The target was a DUF3887 domain-containing protein from Bacteroidaceae.

Target sequence: MKQMMLLICCLLPIFSSCSSDESSTANFTVRYQEHSPWTIDPAIVETILEYQDQQQLINNSIPITIDHAELTDEDLRDMAMQAAGQAFQNMEKYDYNQVIRDAGLSVSEPVTLTISYQVGLIGNWGDDFISYVSFPLKINLQ

Starting binder sequence: MEEIIEEMKKELKEKYLKYFKKQADDPDDVLYGHARFQMKDKDGNKVVLEFDVEYSNGEVSIYYN

Predicted complex (target, then binder):
Amino acid sequence: MKQMMLLICCLLPIFSSCSSDESSTANFTVRYQEHSPWTIDPAIVETILEYQDQQQLINNSIPITIDHAELTDEDLRDMAMQAAGQAFQNMEKYDYNQVIRDAGLSVSEPVTLTISYQVGLIGNWGDDFISYVSFPLKINLQ
Amino acid sequence: MEEIIEEMKKELKEKYLKYFKKQADDPDDVLYGHARFQMKDKDGNKVVLEFDVEYSNGEVSIYYN
Repeated sequence: MKQMMLLICCLLPIFSSCSSDESSTANFTVRYQEHSPWTIDPAIVETILEYQDQQQLINNSIPITIDHAELTDEDLRDMAMQAAGQAFQNMEKYDYNQVIRDAGLSVSEPVTLTISYQVGLIGNWGDDFISYVSFPLKINLQ
Repeated sequence: MEEIIEEMKKELKEKYLKYFKKQADDPDDVLYGHARFQMKDKDGNKVVLEFDVEYSNGEVSIYYN
């Protein structure tokens, strides 16, 4: 049994060496776009965004790798959508009510805060030719 | 160009529906998204395609601008 486990480990590197050599990686970043309602206490939004920055959820780098060398416009579109999916999944893990409570903040009545984010290529933000997708994060504050 | 736009709308609808279903806990929720893509037309000219996304009543609608 111990000898068989050693043989299995030796075989794993052989399988890995059969991988394709051609791949491309593009790096995407997430940035704040806007929020609703505009009338919410700005300290609440700032606190959430500062926390997200600290957790590398925004102003970050999301690498997306595909299995061929040349990136087409279609590839970059699909990769941006994939990066947006990862960004959303990473953001939804956190309890933002707890984040604002820990900062000593509260809302006077329940409110739904919706924050919109953009995901696009690093270094191309604001360019007329930039590609991005936006997605919302809904936070029910109490 | 029209066929590419319709393919892109279909892809966006599927992807955004996944995002919005996780967030919508009220059947009356309305959520919005936006997508902006640079691509080349059949003549090789750069074009920018923009789409507005709306989630309402459990469904996603895609509007090409």

All structures and changes in binding described here came from prediction, and none was measured.

The first design combined M8I and Y19M in the binder's first helix and scored far above the starting sequence. I8 lay against target R77, as the methionine had, and M19 took over the tyrosine's contacts with target F88 and F135. Binder Q23 gained a backbone hydrogen bond to target K138, while binder Y16 lost contact with target M81. A flexible, nonpolar methionine may have fitted the two phenylalanines better than a rigid tyrosine, but neither replacement was tested alone. Both were carried forward, making this design the parent.

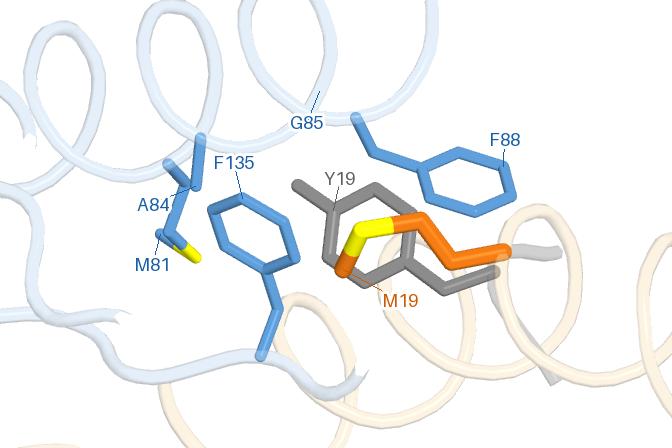
Y19M near target M81, F88 and F135, with the old side chain gray, the new one orange and target residues blue. These views use one predicted model apiece and draw its polar contacts as dashes; the text follows the consensus of the predictions, so the two can differ.

Y32L, in the binder's first strand, left predicted binding essentially unchanged. Tyrosine and leucine alike only grazed target P136, so the ring probably had little to contribute. The parent was kept.

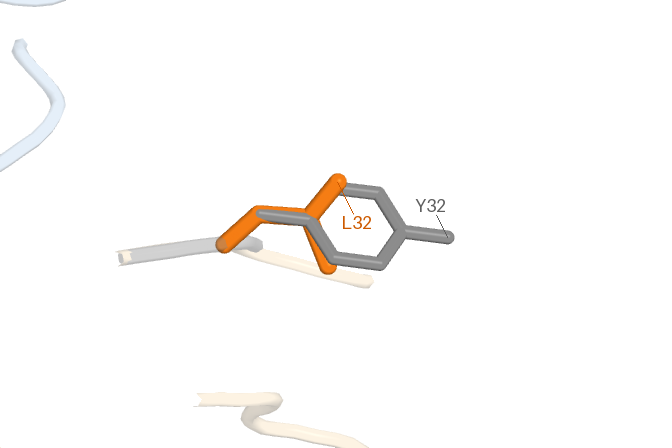
Y32L, with no target residue close enough to be drawn.

With A35V and M39W in the same strand, the next design scored far below the parent and was dropped. Binder A35 had lightly brushed target Y132 and V133, and M39 had rested against target D73. The new design could not be placed reliably on the target, so its contacts were unknown. Either larger side chain might have crowded the interface.

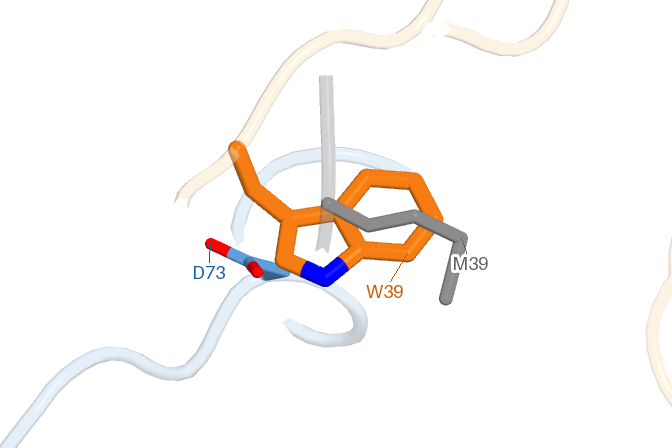
M39W beside target D73, with the variant laid onto the earlier design's pose.

The single replacement M39E was predicted to bind more tightly. Glutamate kept the contact with target D73 and also reached target R77, forming a salt bridge, while binder E11 gave up its own bridge to that arginine. The new charge pairing and added contact apparently outweighed both that loss and the nearby negative charge of D73. This design became the parent.

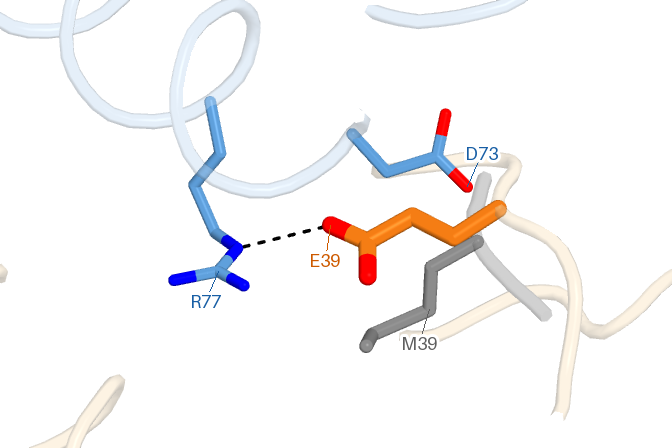
M39E with target D73 and R77.

Pairing Y32W with A35F was computed to be unfavorable. W32 only skimmed target E34, T114, S116 and P136, whereas F35 pressed against target R77, M81 and V133, the residues that binder F37 had covered. F37 lost M81 and V133 and met target L76 and S131 instead. The added ring at 35 seemed to displace a well-seated neighbor, although an effect of W32 could not be excluded. Neither replacement was retained.

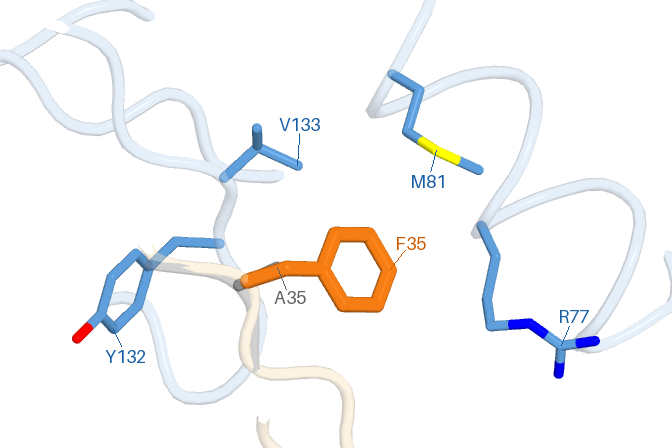
A35F among target R77, M81, Y132 and V133.

A design carrying F37L and E39G was predicted to bind much more weakly. Of the phenylalanine's three target partners, L37 kept R77 and lost M81 and V133. G39 had no side chain to bridge to R77 and merely brushed target L6. The binder shifted, and although its E11 and K15 formed salt bridges with target R77 and D78, its M19 left target F88. Trimming two interface side chains at once probably removed too much support, and the parent stayed.

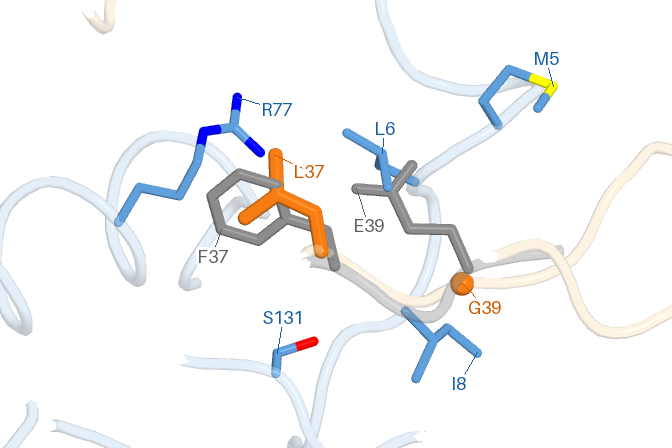
F37L and E39G with target M5, L6, I8, R77 and S131, the old binder laid onto the new pose.

D25H together with F37L also scored far below the parent, and no dependable binding arrangement emerged. In the parent, loop residue D25 had made a salt bridge with target K138 and a hydrogen bond with target N140, while F37 spanned target R77, M81 and V133. Histidine lacked the negative charge and leucine the broad ring, so either loss could have mattered. Both were discarded.

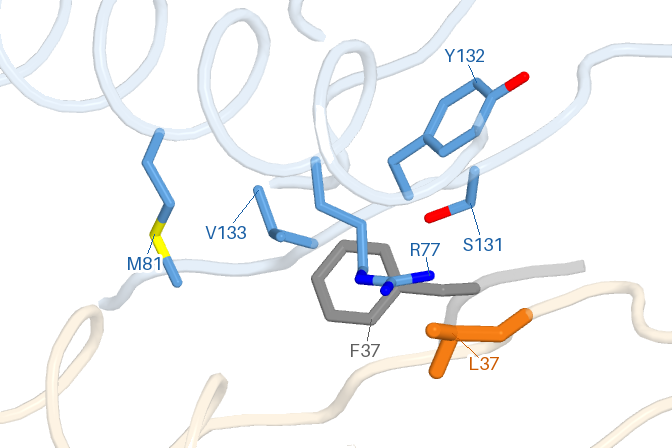
F37L with target R77, M81, S131, Y132 and V133.

F20V, in the first helix, scored about level with the parent and was not adopted. The phenylalanine had lain against target P136, which the shorter valine hardly reached. Aromatic rings often pair well with proline, but this contact appeared dispensable.

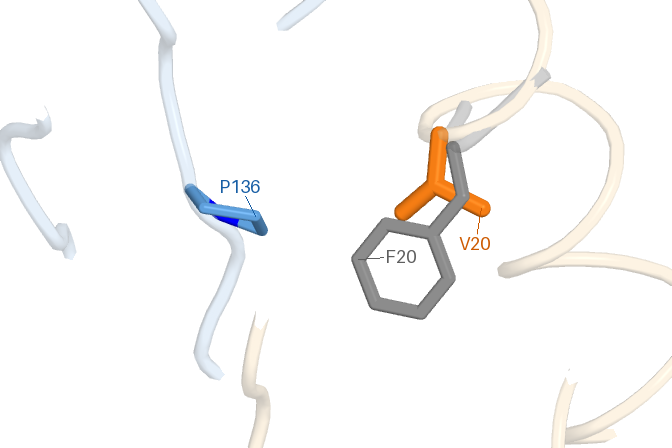
F20V next to target P136.

The combination of A35W and K40R was computed to be strongly unfavorable. Like F35 earlier, W35 moved onto target R77, M81 and V133, and binder F37 lost M81, now contacting target A80 and S131. R40 made only glancing contact with target D73, without the backbone hydrogen bond that K40 had formed. Competition between the rings at 35 and 37 was again a plausible cause, as was the missing bond. The parent was unchanged.

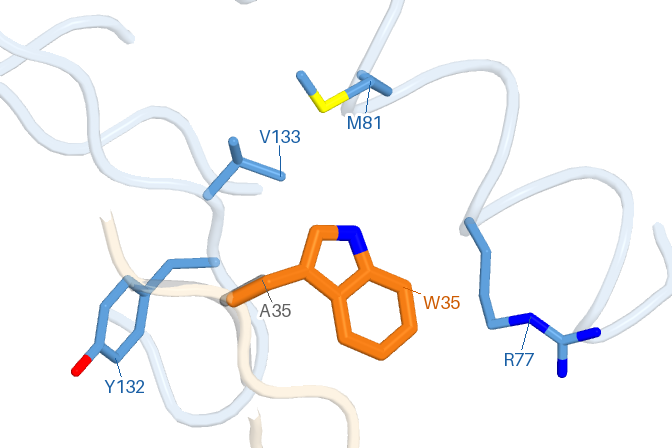
A35W with target R77, M81, Y132 and V133.

Q23P with Q38M was predicted to weaken binding greatly and was set aside. Binder Q23, in the first helix, had contacted target F88, L137 and K138 and hydrogen bonded to the backbone of P136 and K138. Proline held no lasting contact, and nearby binder D25 lost its links to target K138 and N140. M38 preserved the backbone bond to target S131 but not the contact with I130. Proline cannot donate hydrogen bonds and tends to disrupt helices, which made it the likelier cause, though it was not isolated.

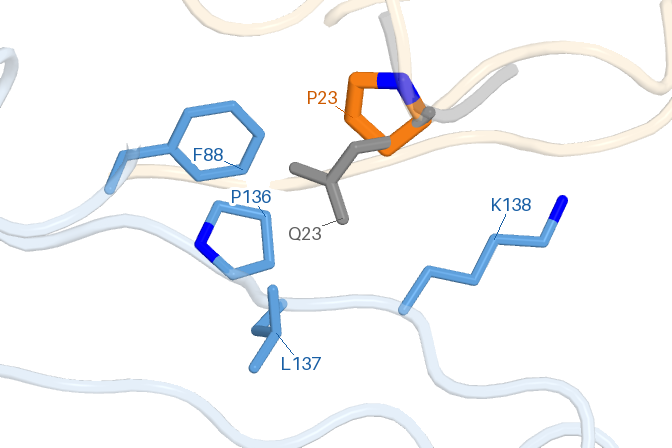
Q23P with target F88, P136, L137 and K138.

Y32R made no appreciable difference to predicted binding, so the parent stood. Arginine, like tyrosine and leucine, stayed at the fringe of target P136. That aromatic, aliphatic and charged residues fared alike suggested a position with little role in recognition.

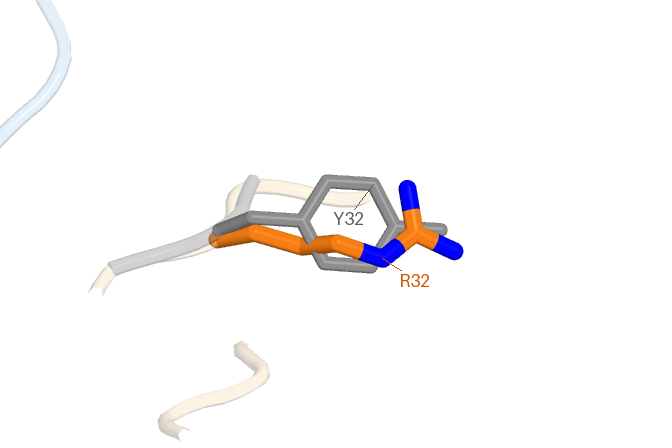
Y32R, with no target residue within drawing distance.

A24G and R36K together scored below the parent. Loop residue A24 had only just reached target K138, and glycine had no consistent contact. K36 kept the backbone pairing and side-chain contact with target Y132 but lost the arginine's hydrogen bond to the backbone of target I130. Binder D25 also let go of target K138 and N140, and binder L31 of target P136. A looser loop, the missing arginine bond or both could have been responsible, and neither replacement was kept.

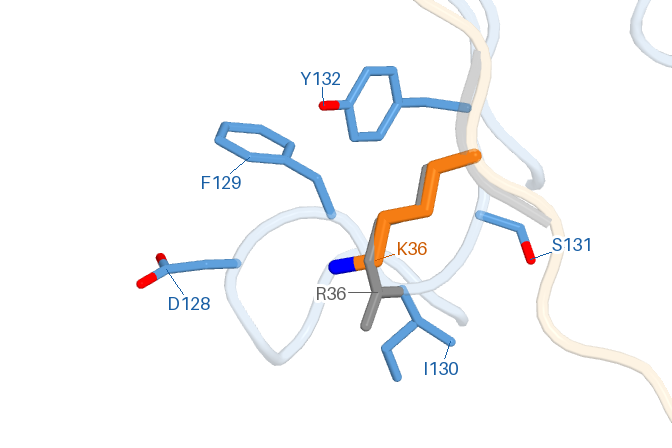
R36K alongside target residues D128 to Y132.

For L12F, in the first helix, the computed effect was neutral. Either side chain rested on target M81. Binder Y16 gained contact with that methionine as binder E11 and F37 lost it, and binder Q23 parted from target L137. The site seemed to accept a larger hydrophobic group without rewarding it, and the parent remained.

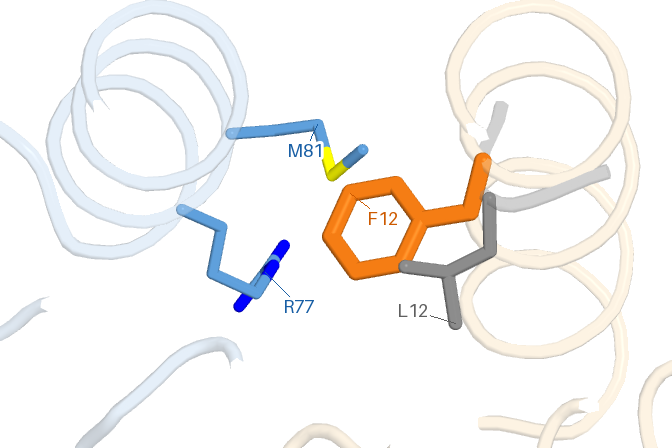
L12F near target R77 and M81.

The design with Q23R alone was predicted to bind more weakly and was not pursued. Arginine still contacted target F88 and K138 and bonded to the P136 backbone, but the hydrogen bonds with K138 and the contact with L137 disappeared. So did the salt bridge from binder D25 to K138. Glutamine's amide can both donate and accept hydrogen bonds, which probably suited this exposed backbone better than a positive charge beside a lysine.

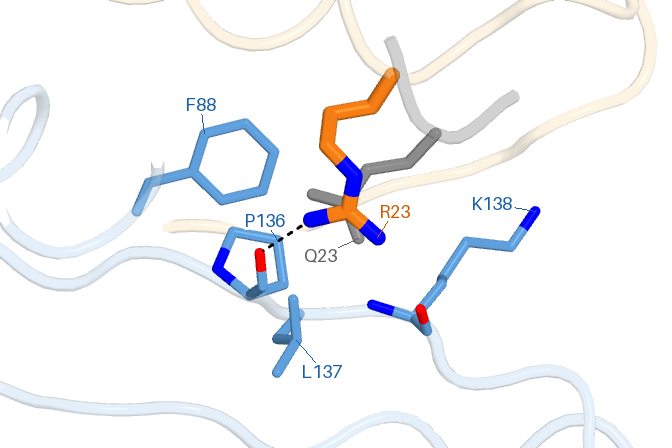
Q23R with target F88, P136, L137 and K138.

L31I, in the first strand, was computed to be unfavorable, and leucine was retained. Both isomers sat against target P136. Elsewhere, binder K22, Q23 and F37 lost side-chain contacts with target E92, L137 and M81, respectively. The last two had also vanished with the neutral L12F, so the contacts offered no clear explanation.

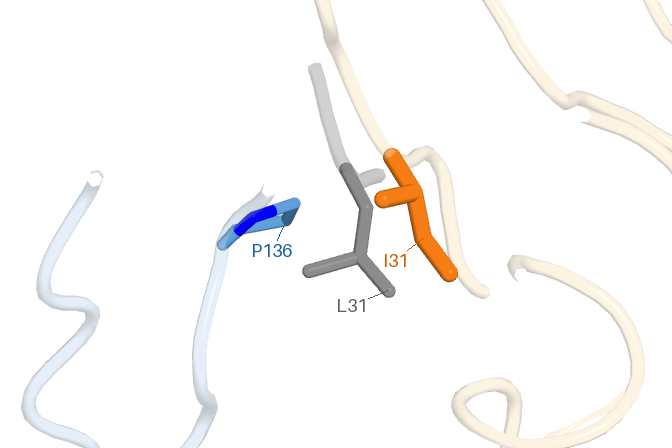
L31I against target P136.

Swapping basic residues through K22R and R36K gave a design that scored below the parent and went no further. In the helix, R22 maintained the contact with target F88 and the salt bridge with target E92, though it lay less closely against the glutamate. K36 again held target Y132 but missed the I130 backbone. This recurring loss pointed to a role for arginine's longer reach at 36, but R36K was never tested by itself.

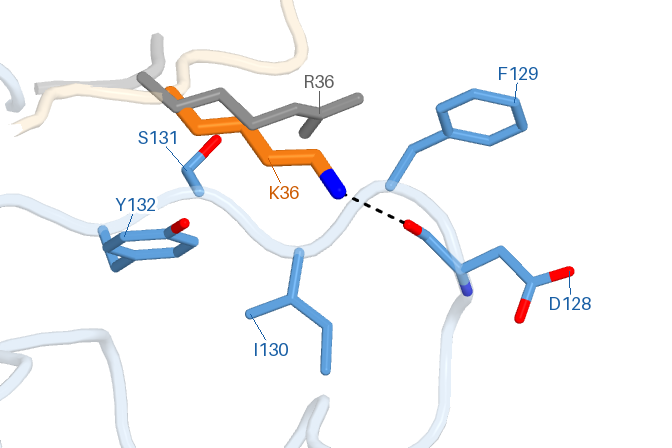
R36K with target I130, S131 and Y132 and the neighboring D128 and F129.

With Q38L in the first strand, the binder was predicted to bind more weakly, and glutamine stayed. Leucine reproduced both the contact with target I130 and the backbone hydrogen bond to target S131. The changes around target M81 matched those seen with L12F, leaving the decline unexplained by the contacts.

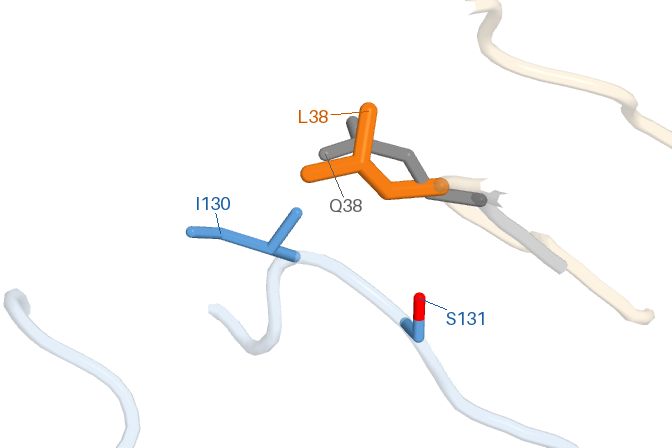
Q38L beside target I130 and S131.

E11D, in the first helix, scored about the same as the parent and was not taken up. The shorter aspartate lost contact with target M81 and remained near the like charge of target D78, while binder K15 gained a salt bridge with D78. These changes may have offset one another.

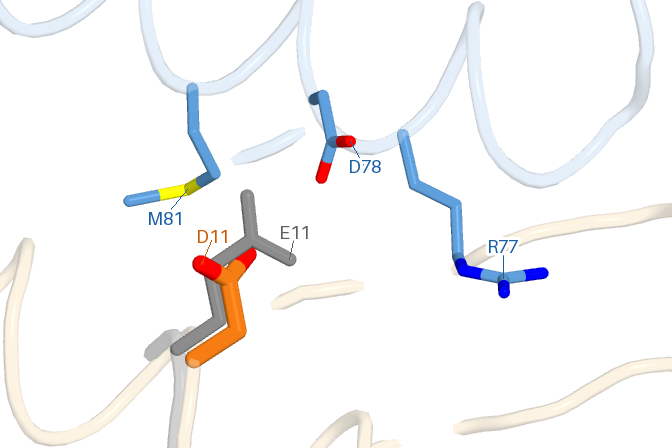
E11D with target R77, D78 and M81.

The best design overall carried M8I, Y19M and M39E. It scored far above the starting binder, and its interface was modelled with confidence.

Final binder sequence: MEEIIEEIKKELKEKYLKMFKKQADDPDDVLYGHARFQEKDKDGNKVVLEFDVEYSNGEVSIYYN

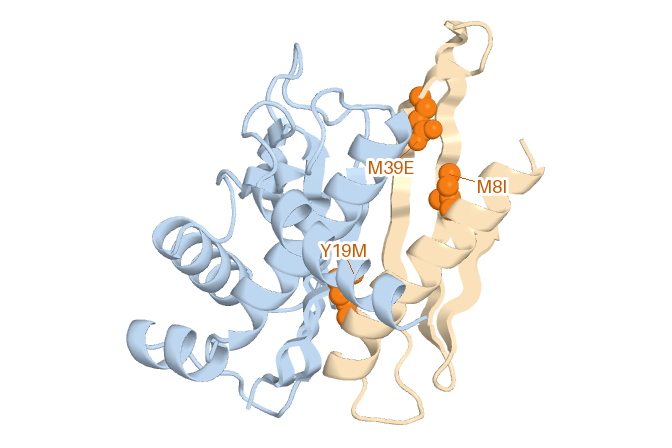
The final complex, with the target pale blue, the binder pale orange and side chains that differ from the start as orange spheres.

For this target, the predictions favor a binder strand that pairs its backbone with target S131 to S134, beside a helix that covers target R77, M81, F88 and F135. On the strand, they favor glutamate at 39 to bridge to target R77, the one gain traced to a single replacement. They also support an aromatic ring at 37 over target M81 and V133, a small neighbor at 35, and arginine at 36 to reach the target I130 backbone, though this evidence came from paired replacements. Leucine at 31 and glutamine at 38 are preferred to the alternatives tried, for unclear reasons.

On the helix, the predictions favor the nonpolar pair I8 and M19, a hydrophobic residue at 12 against target M81, and a basic residue at 22 facing target E92. They prefer glutamine at 23 for bonding to the target backbone at P136 and K138, with the acidic loop residues D25 and D29 meeting the K138 side chain. Binder positions 11, 12, 20 and 32 appear tolerant of the single replacements tried. The changes to avoid, on these predictions, are added bulk at 35, trimming 37 and 39, proline or positive charge at 23, and any that break the links from D25 to the target.